# Nanobody mutations at an interface with RutC family protein C23G10.2

Target, RutC family protein C23G10.2 (possibly a single domain): MSRQHVSSGGAWEAQVGYARAVRVGPTVHLSGTTAPGADARAQTEAIFEIAEKALAALGARLEDVVRTRMYVIDIEKDWPAIAEVHQARLGKTPPAATMVQVAKFIAPEVKVEIEMEAIIPGQSSL

Starting binder, a 113-residue nanobody: QVQLQESGGGLVQPGGSLRLSCAASGTISDFASLGWYRQAPGKERELVASIVGDKVKSYAESVEGRFTISRDNVKNTLYLQMNSLKPEDTAMYYCRDWNTESWGQGTQVTVSS

Predicted complex (target, then binder):
């Protein structure tokens, strides 16, 4: 079974030993992704831009996403904006999803972090 | 890794304009998340504007409609066009590459009546 990955040149990727995304056969796993933005909506929009590019580099599209996990620093404040972006980008092919509040992120300006799993239809494991 | 250098700051009257540039020493990743931050004396550094990829842009509420972020991938340069400047915009301005966690050294913008 072939294994591919994409790197984004992030400072922590080499130091911690992780990739932006990993593909094994038809499955693609996106690492937890954060982005700059003035509020949670802006960060979520930017996260989806990064996610779409990383998935495309491994042959997947947003409609191939079957699972999202959304980690939020202030869920009561920010869940509506995050959910609105999630619906706009994935709502036609809704994935299984989790949204939970977390105690802390490494970077204090982060309001949301998202990981994703995709399955490319019609692909077989080789 | 990638070194960032800001330029274009200076002294300007209220209502004036400045264009900040941030030159990168190497190729900026297609996944790059780039931003302008500012720090006024005695205040925390704050995000002013960000751009992800070529087109996903965000602005602090205090500058929206007055500032425009853009990038030139051929020149490896990030820009901040600042219009209708106010005394409250006085700060040291920094560019940042979110992915590499690289910061520039800063350029001072002073808006004084």
């Amino acid at each position: 079974m072939s294994r591919q990955h994409v790197s984004s040149g992030g400072a922590w990727e080499a130091q911690v030993g992780y990739a932006r995304a990993v593909r094994v056969g038809p499955t693609v796993h996106l690492s937890g992704t954060t982005a700059p933005g003035a509020d949670a909506r802006a960060q979520t929009e930017a996260i989806f831009e990064i996610a779409e590019k990383a998935l495309a580099a491994l042959g997947a599209r947003l409609e191939d996403v079957v699972r999202t996990r959304m980690y939020v620093i202030d869920i009561e404040k920010d869940w509506p904006a995050i959910a609105e972006v999630h619906q706009a980008r994935l709502g036609k092919t809704p994935p299984a999803a989790t949204m939970v509040q977390v105690a802390k992120f490494i970077a204090p300006e982060v309001k949301v972090e998202i990981e994703m799993e995709a399955i490319i239809p019609g692909q077989s494991s080789l | 890794q990638v070194q960032l250098q800001e330029s274009g700051g200076g002294l300007v009257q209220p209502g004036g304009s400045l264009r900040l540039s941030c030159a990168a020493s190497g190729t900026i990743s297609d996944f790059a998340s780039l931003g302008w931050y500012r720090q006024a004396p005695g205040k925390e550094r704050e995000l002013v504007a960000s751009i992800v990829g070529d087109k996903v842009k965000s602005y602090a509420e205090s500058v929206e409609g007055r500032f425009t972020i853009s990038r030139d991938n051929v020149k490896n340069t990030l820009y901040l066009q600042m219009n209708s400047l106010k005394p409250e915009d006085t700060a040291m301005y920094y560019c940042r590459d979110w992915n590499t966690e690289s910061w520039g050294q800063g350029t001072q913008v002073t808006v004084s009546s």

The site combines a helical face (target Ala42 to Ala57), a loop from Thr34 to Ala38, an N-terminal stretch from Val6 to Trp12, and Arg20, Glu109 and Val110. Numbering is sequential along each chain and follows no antibody scheme.

All structures and outcomes here are computed predictions, with no laboratory measurement behind them. Each variant mutates the binder and is compared with the baseline, the best design so far, which carries forward unless replaced.

## 1. Position 50

Isoleucine in place of Ser50 scores far below the baseline. Both CDR2 side chains rest on target Pro36, but the variant loses binder Val56's contact with target Ala46 and binder Ser58's hydrogen bond to target Ala38. New contacts appear elsewhere, suggesting that the bulkier residue shifts the binder's seating.

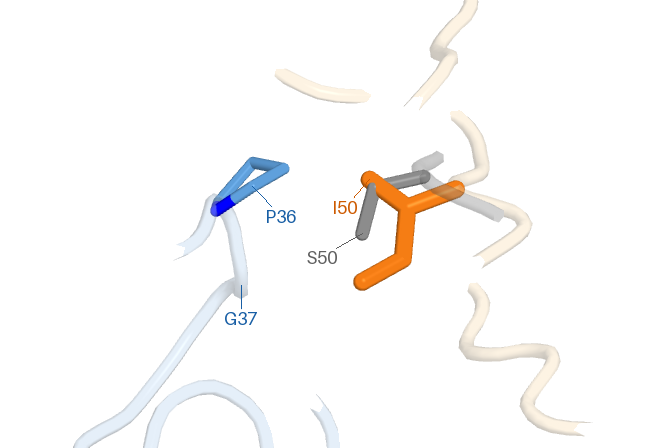
Isoleucine in place of Ser50 beside target Pro36 and Gly37, with the old side chain gray, the new one orange and target residues blue. Dashes in these pictures mark polar contacts in a single prediction; the text counts only contacts that most of the models share.

## 2. Positions 33 and 59

Histidine in place of Ser33, with glutamate in place of Tyr59, is predicted to destabilize the complex severely. Ser33 in CDR1 lies against target Pro36, while Tyr59 only grazes target Ala38. The variant has no reliable modelled arrangement, so crowding by the histidine ring is only a conjecture.

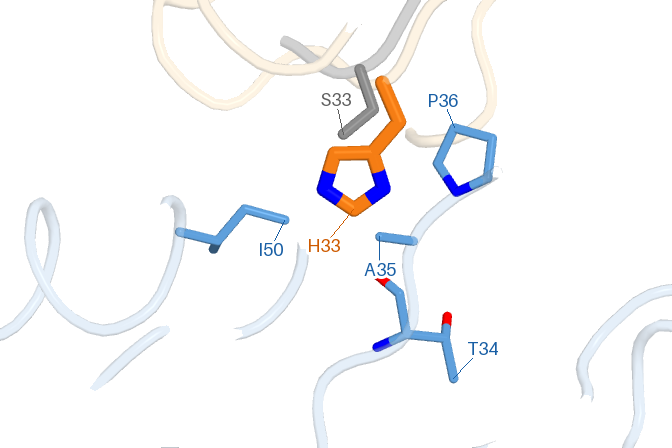
Histidine in place of Ser33, near target Thr34, Ala35, Pro36 and Ile50.

## 3. Positions 31, 50, 59 and 99

Aspartate in place of Phe31, isoleucine in place of both Ser50 and Tyr59, and alanine in place of Asn99 are together expected to hurt badly. No dependable placement emerges. A charge replaces the CDR1 ring that covers target Val6, Ser8, Lys53 and Ala54, although Ile50 is already costly alone.

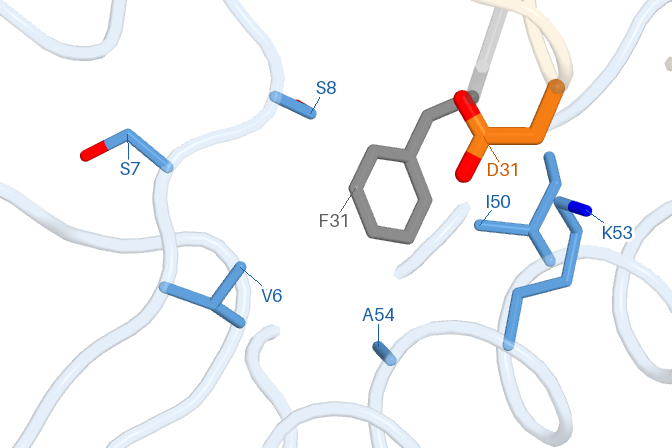
Aspartate in place of Phe31, overlaid on the earlier pose near target Val6, Ser8, Lys53 and Ala54.

## 4. Positions 30, 31, 33 and 52

With glutamate in place of Asp30, arginine in place of Phe31, tyrosine in place of Ser33 and isoleucine in place of Val52, the variant scores far below the baseline. Its position is unresolved. Losing the Phe31 ring could contribute, as could enlarging two residues that meet target Pro36.

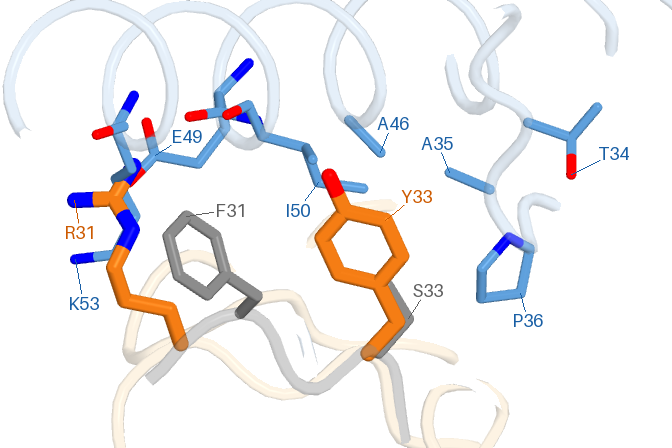
Arginine in place of Phe31 and tyrosine in place of Ser33, overlaid on the earlier pose near target Pro36, Ile50 and Lys53.

## 5. Position 98

Phenylalanine in place of Trp98 is expected to hurt. This CDR3 tryptophan hydrogen-bonds to target Thr34 and lies against target Thr34, Ala35, Pro36, Glu109 and Val110. Phenylalanine keeps only the Pro36 contact, suggesting that the indole's breadth and NH donor matter beyond simple aromaticity.

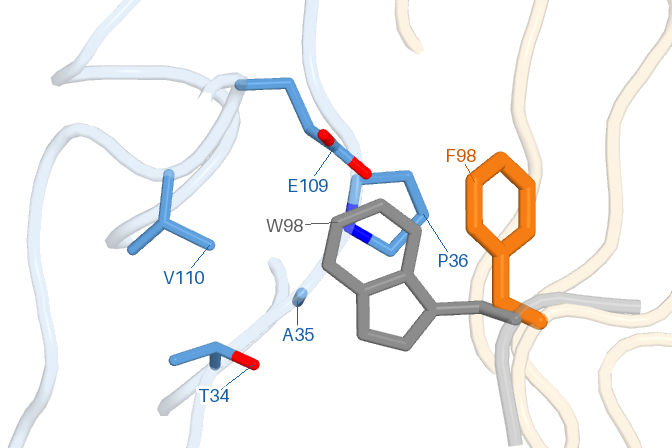
Phenylalanine in place of Trp98, among target Thr34, Ala35, Pro36, Glu109 and Val110.

## 6. Positions 58 and 100

Arginine in place of Ser58 and tryptophan in place of Thr100 score well below the baseline. Ser58 hydrogen-bonds to the target Ala38 backbone, and Thr100 skims target Gly9 and Ala11. Either larger replacement may fit poorly, but the model is too uncertain to show their contacts.

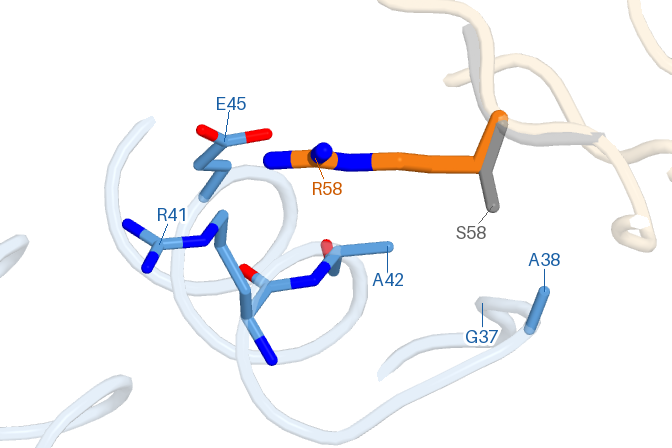
Arginine in place of Ser58, overlaid on the earlier pose near target Ala38, Arg41 and Glu45.

## 7. Positions 98 and 99

Methionine in place of Trp98, with leucine in place of Asn99, is predicted to be strongly destabilizing. The binder finds no convincing orientation. Asn99 bonds to target Ala11 through its backbone, which leucine could also do, so losing the indole is a plausible but unisolated cause.

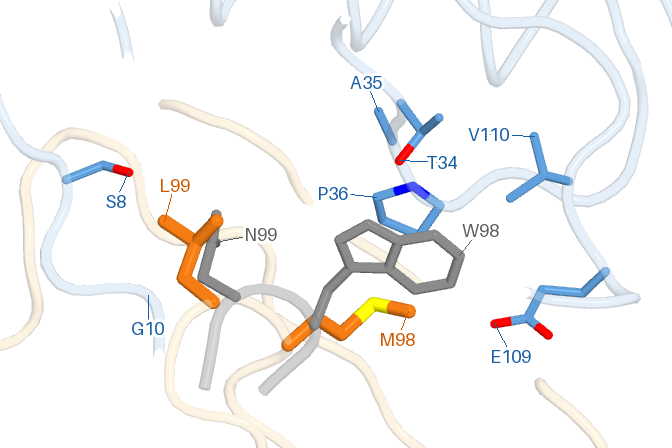
Methionine in place of Trp98 and leucine in place of Asn99, near target Ser8, Thr34, Pro36 and Val110.

## 8. Positions 30, 59, 96 and 101

Serine in place of Asp30, phenylalanine in place of Tyr59, histidine in place of Arg96 and leucine in place of Glu101 score about level with the baseline, which is retained. Arg96's salt bridge to target Glu109 disappears, as does Glu101's hydrogen bond to target Trp12. Meanwhile, Leu101 contacts target Ala11 and Trp12, and Ser30 gains a backbone hydrogen bond to target Lys53. Gains may offset losses, or the lost bonds may contribute little.

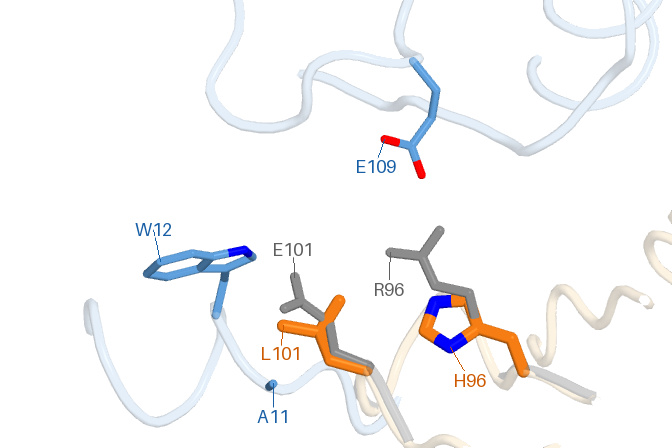
Leucine in place of Glu101 and histidine in place of Arg96, beside target Ala11, Trp12 and Glu109.

## 9. Positions 29 and 100

Alanine in place of Ser29 and isoleucine in place of Thr100 score below the baseline. Lacking a hydroxyl, Ala29 gives up the hydrogen bond to the target Ser8 backbone, while Ile100 makes no persistent target contact. Either mutation could account for the decline.

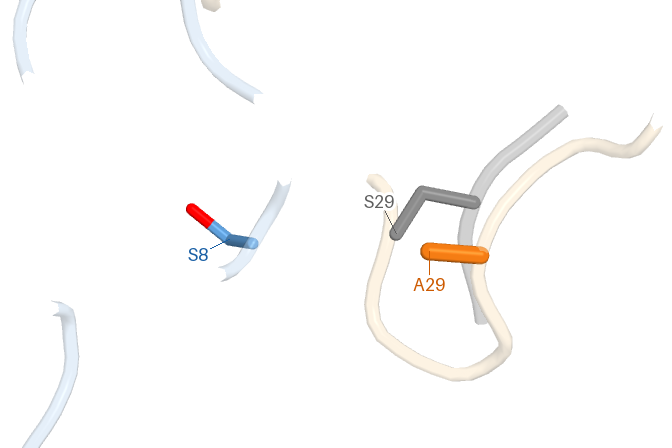
Alanine in place of Ser29, beside target Ser8.

## 10. Positions 30 and 33

Glutamine in place of Asp30, with alanine in place of Ser33, is expected to help, and this variant becomes the baseline. Position 30 still only brushes target Lys53, position 33 still meets target Pro36, and binder Ser29 loses its hydrogen bond. The contacts do not explain the gain, though a methyl group may suit the nonpolar proline ring.

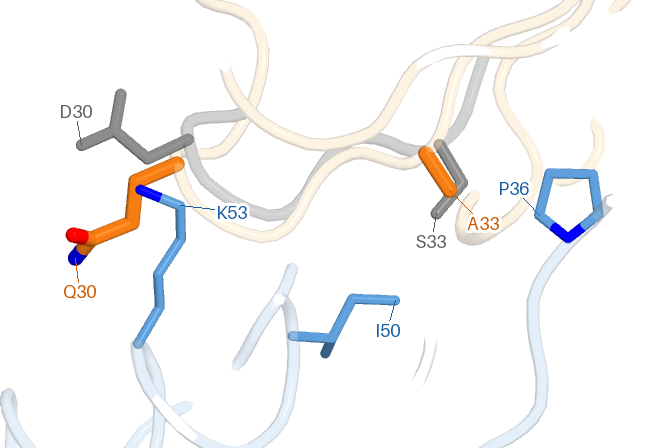
Alanine in place of Ser33 and glutamine in place of Asp30, near target Pro36, Ile50 and Lys53.

## 11. Positions 33 and 52

Valine in place of Ala33 and histidine in place of Val52 are predicted to destabilize the complex greatly. Val33 keeps the target Pro36 contact. His52 retains target Glu49 and Ile50 but trades Ala46 for Lys53. Although CDR1 gains contacts, the larger, polar ring may sit poorly against the helix; the pairing leaves this unproven.

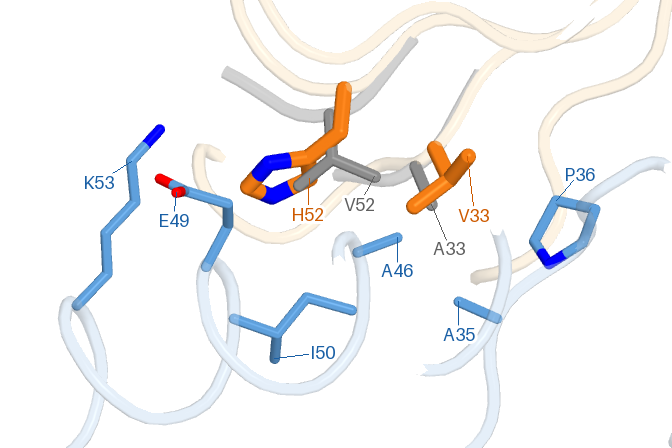
Histidine in place of Val52 and valine in place of Ala33, near target Pro36, Ala46, Glu49, Ile50 and Lys53.

## 12. Positions 31 and 101

A variant with isoleucine in place of Phe31 and threonine in place of Glu101 scores far below the baseline. Ile31 reaches target Arg20 but loses Ser7 and Ala54, while Thr101 touches target Trp12 without the hydrogen bond. Since variant 8 tolerates losing that bond, the missing flat ring is the likelier cause.

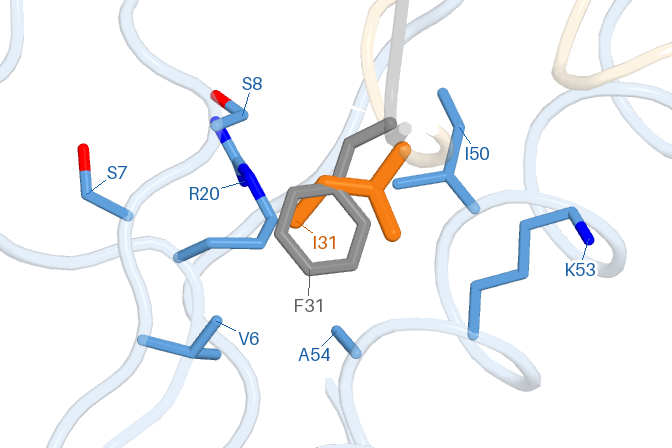
Isoleucine in place of Phe31, among target Ser7, Ser8, Arg20, Lys53 and Ala54.

## 13. Positions 50 and 59

Aspartate in place of Ser50, with tryptophan in place of Tyr59, is expected to hurt considerably. Asp50 still meets target Pro36, and Trp59 remains marginal to target Ala38. As in variant 1, binder Leu47 gains contact with Ala38 while binder Ser58 loses its hydrogen bond there, hinting again at limited room around position 50.

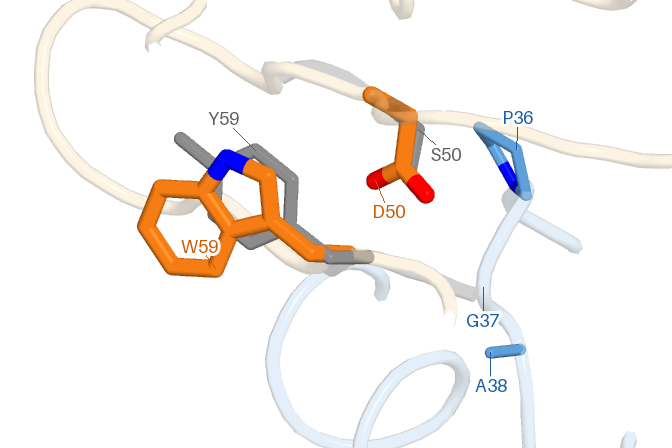
Aspartate in place of Ser50 and tryptophan in place of Tyr59, beside target Pro36, Gly37 and Ala38.

## 14. Positions 52, 58, 98 and 99

Arginine in place of Val52, tyrosine in place of Ser58, serine in place of Trp98 and valine in place of Asn99 score far below the baseline. No trustworthy complex is modelled. Serine cannot span Trp98's surface, and arginine brings charge to a position facing target Ala46 and Ile50, but the effects cannot be separated.

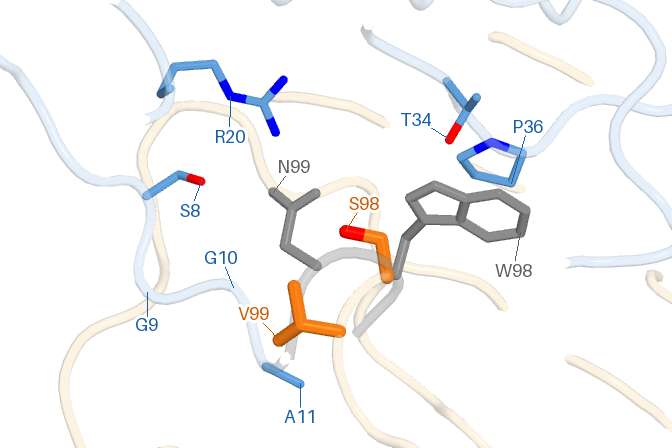
Serine in place of Trp98 and valine in place of Asn99, overlaid on the earlier pose near target Ala11, Arg20, Thr34 and Pro36.

## 15. Position 53

Valine in place of Gly53 is predicted to stabilize the complex and is carried forward. The CDR2 glycine scarcely reaches target Lys53, whereas valine nestles against target Glu49, Ile50 and Lys53, apparently filling vacant space along the helix. Binder Val52 gives up its Glu49 contact, while binder Ser29 regains its hydrogen bond and Phe31 reaches target Arg20.

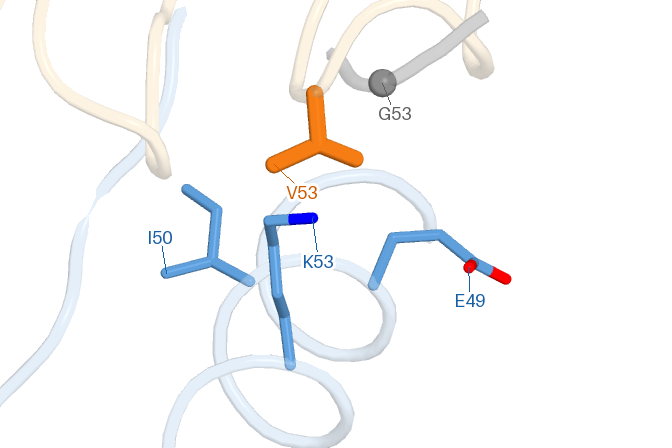
Valine in place of Gly53, against target Glu49, Ile50 and Lys53.

## 16. Positions 29, 31, 58 and 59

Isoleucine in place of Ser29, threonine in place of Phe31, proline in place of Ser58 and isoleucine in place of Tyr59 are expected to hurt severely. The binder's placement becomes uncertain. The mutations remove hydroxyls that bond to the target Ser8 and Ala38 backbones, along with the broadly contacting Phe31 ring; proline may also distort CDR2.

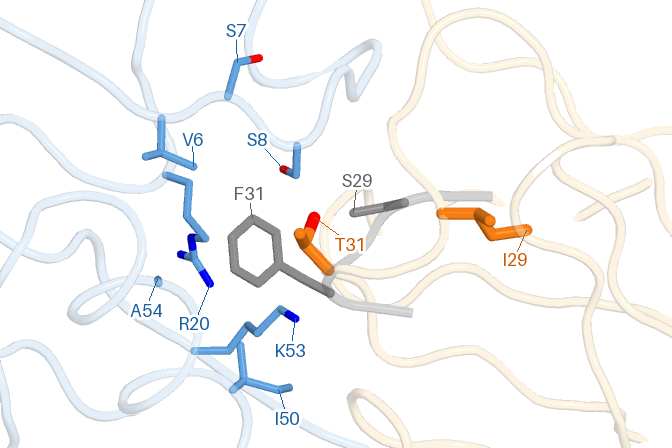
Threonine in place of Phe31 and isoleucine in place of Ser29, near target Val6, Ser8, Arg20 and Lys53.

## 17. Positions 33, 56, 57 and 99

With isoleucine in place of Ala33, tyrosine in place of Val56, threonine in place of Lys57 and aspartate in place of Asn99, the variant scores above the baseline and replaces it. Ile33 extends from target Pro36 to Ile50. Tyr56 keeps target Ala46 and Glu49 and adds packing and a hydrogen bond with Glu45. Asp99 preserves the backbone bond to target Ala11, touches Ser8 and forms a salt bridge with Arg20. Position 57 has no lasting contact before or after. No mutation can be credited alone.

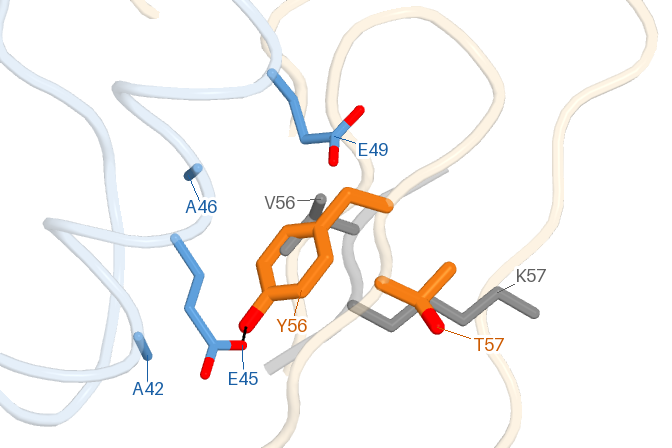
Tyrosine in place of Val56 and threonine in place of Lys57, near target Ala42, Glu45, Ala46 and Glu49.

## 18. Positions 31 and 58

Tyrosine in place of Phe31, with asparagine in place of Ser58, is predicted to destabilize the complex sharply. Tyr31 keeps the ring's contacts except target Arg20. Asn58 hydrogen-bonds to the target Ala38 backbone, which Ser58 no longer does in this baseline. These modest changes do not explain so large a decline.

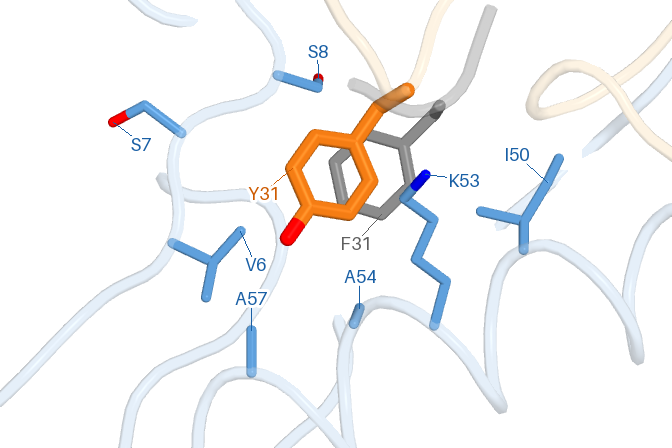
Tyrosine in place of Phe31, among target Val6, Ser8, Lys53 and Ala54.

## 19. Positions 33, 50, 56 and 99

Threonine in place of Ile33, asparagine in place of Ser50, leucine in place of Tyr56 and glutamine in place of Asp99 score below the baseline. Thr33 loses target Ile50, and Asn50 only skims target Pro36 and Gly37. Leu56 loses target Ala46 and the Glu45 hydrogen bond, while Gln99 forfeits its bonds to target Arg20 and Ala11. The decline is consistent with undoing the contacts gained in variant 17.

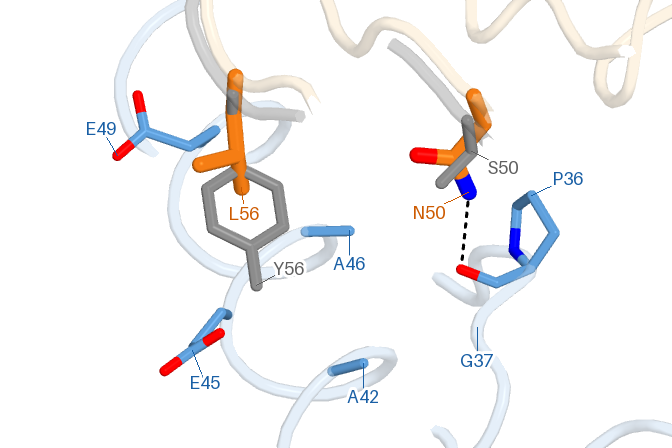
Leucine in place of Tyr56 and asparagine in place of Ser50, near target Pro36, Glu45, Ala46 and Glu49.

## The final design and what the target favors

Variant 17 is the best overall. It carries Gln30, Ile33, Val53, Tyr56, Thr57 and Asp99, scores far above the starting binder, and has a confidently predicted interface.

Final sequence: QVQLQESGGGLVQPGGSLRLSCAASGTISQFAILGWYRQAPGKERELVASIVVDKYTSYAESVEGRFTISRDNVKNTLYLQMNSLKPEDTAMYYCRDWDTESWGQGTQVTVSS

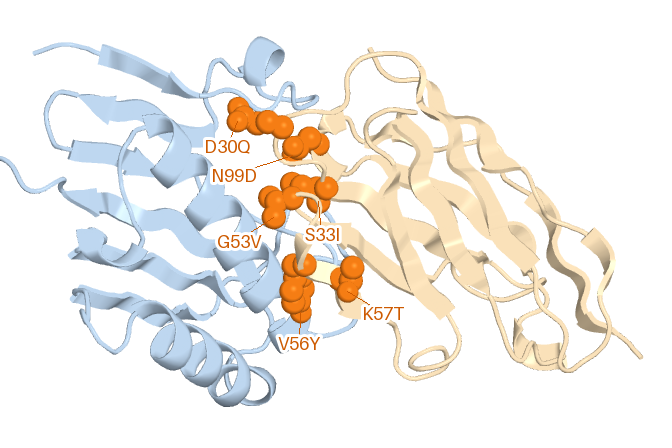
The whole final complex, with the target pale blue, the binder pale orange and side chains that differ from the start as orange spheres.

The predictions favor a binder built on two aromatic residues: Trp98 across target Thr34 to Pro36, Glu109 and Val110, and Phe31 between the target's N-terminal stretch and helix. Every variant replacing either scores lower, although only Trp98 is tested alone. Nonpolar side chains at binder positions 33, 52 and 53 cover target Ile50 and its surroundings, with the clearest evidence for Val53. Binder position 50, against target Pro36, fares best as a small serine.

Around this core, the favored design matches the target's charges: binder Tyr56 and Lys55 engage target Glu45 and Glu49, and binder Asp99 pairs with target Arg20. Binder Arg96 and Glu101 appear more negotiable. The predictions argue against enlarging position 50 and, less directly, against rings at position 33 or large polar groups at 52. An added hydrogen bond does not by itself signal improvement, since several lower-scoring variants gain one.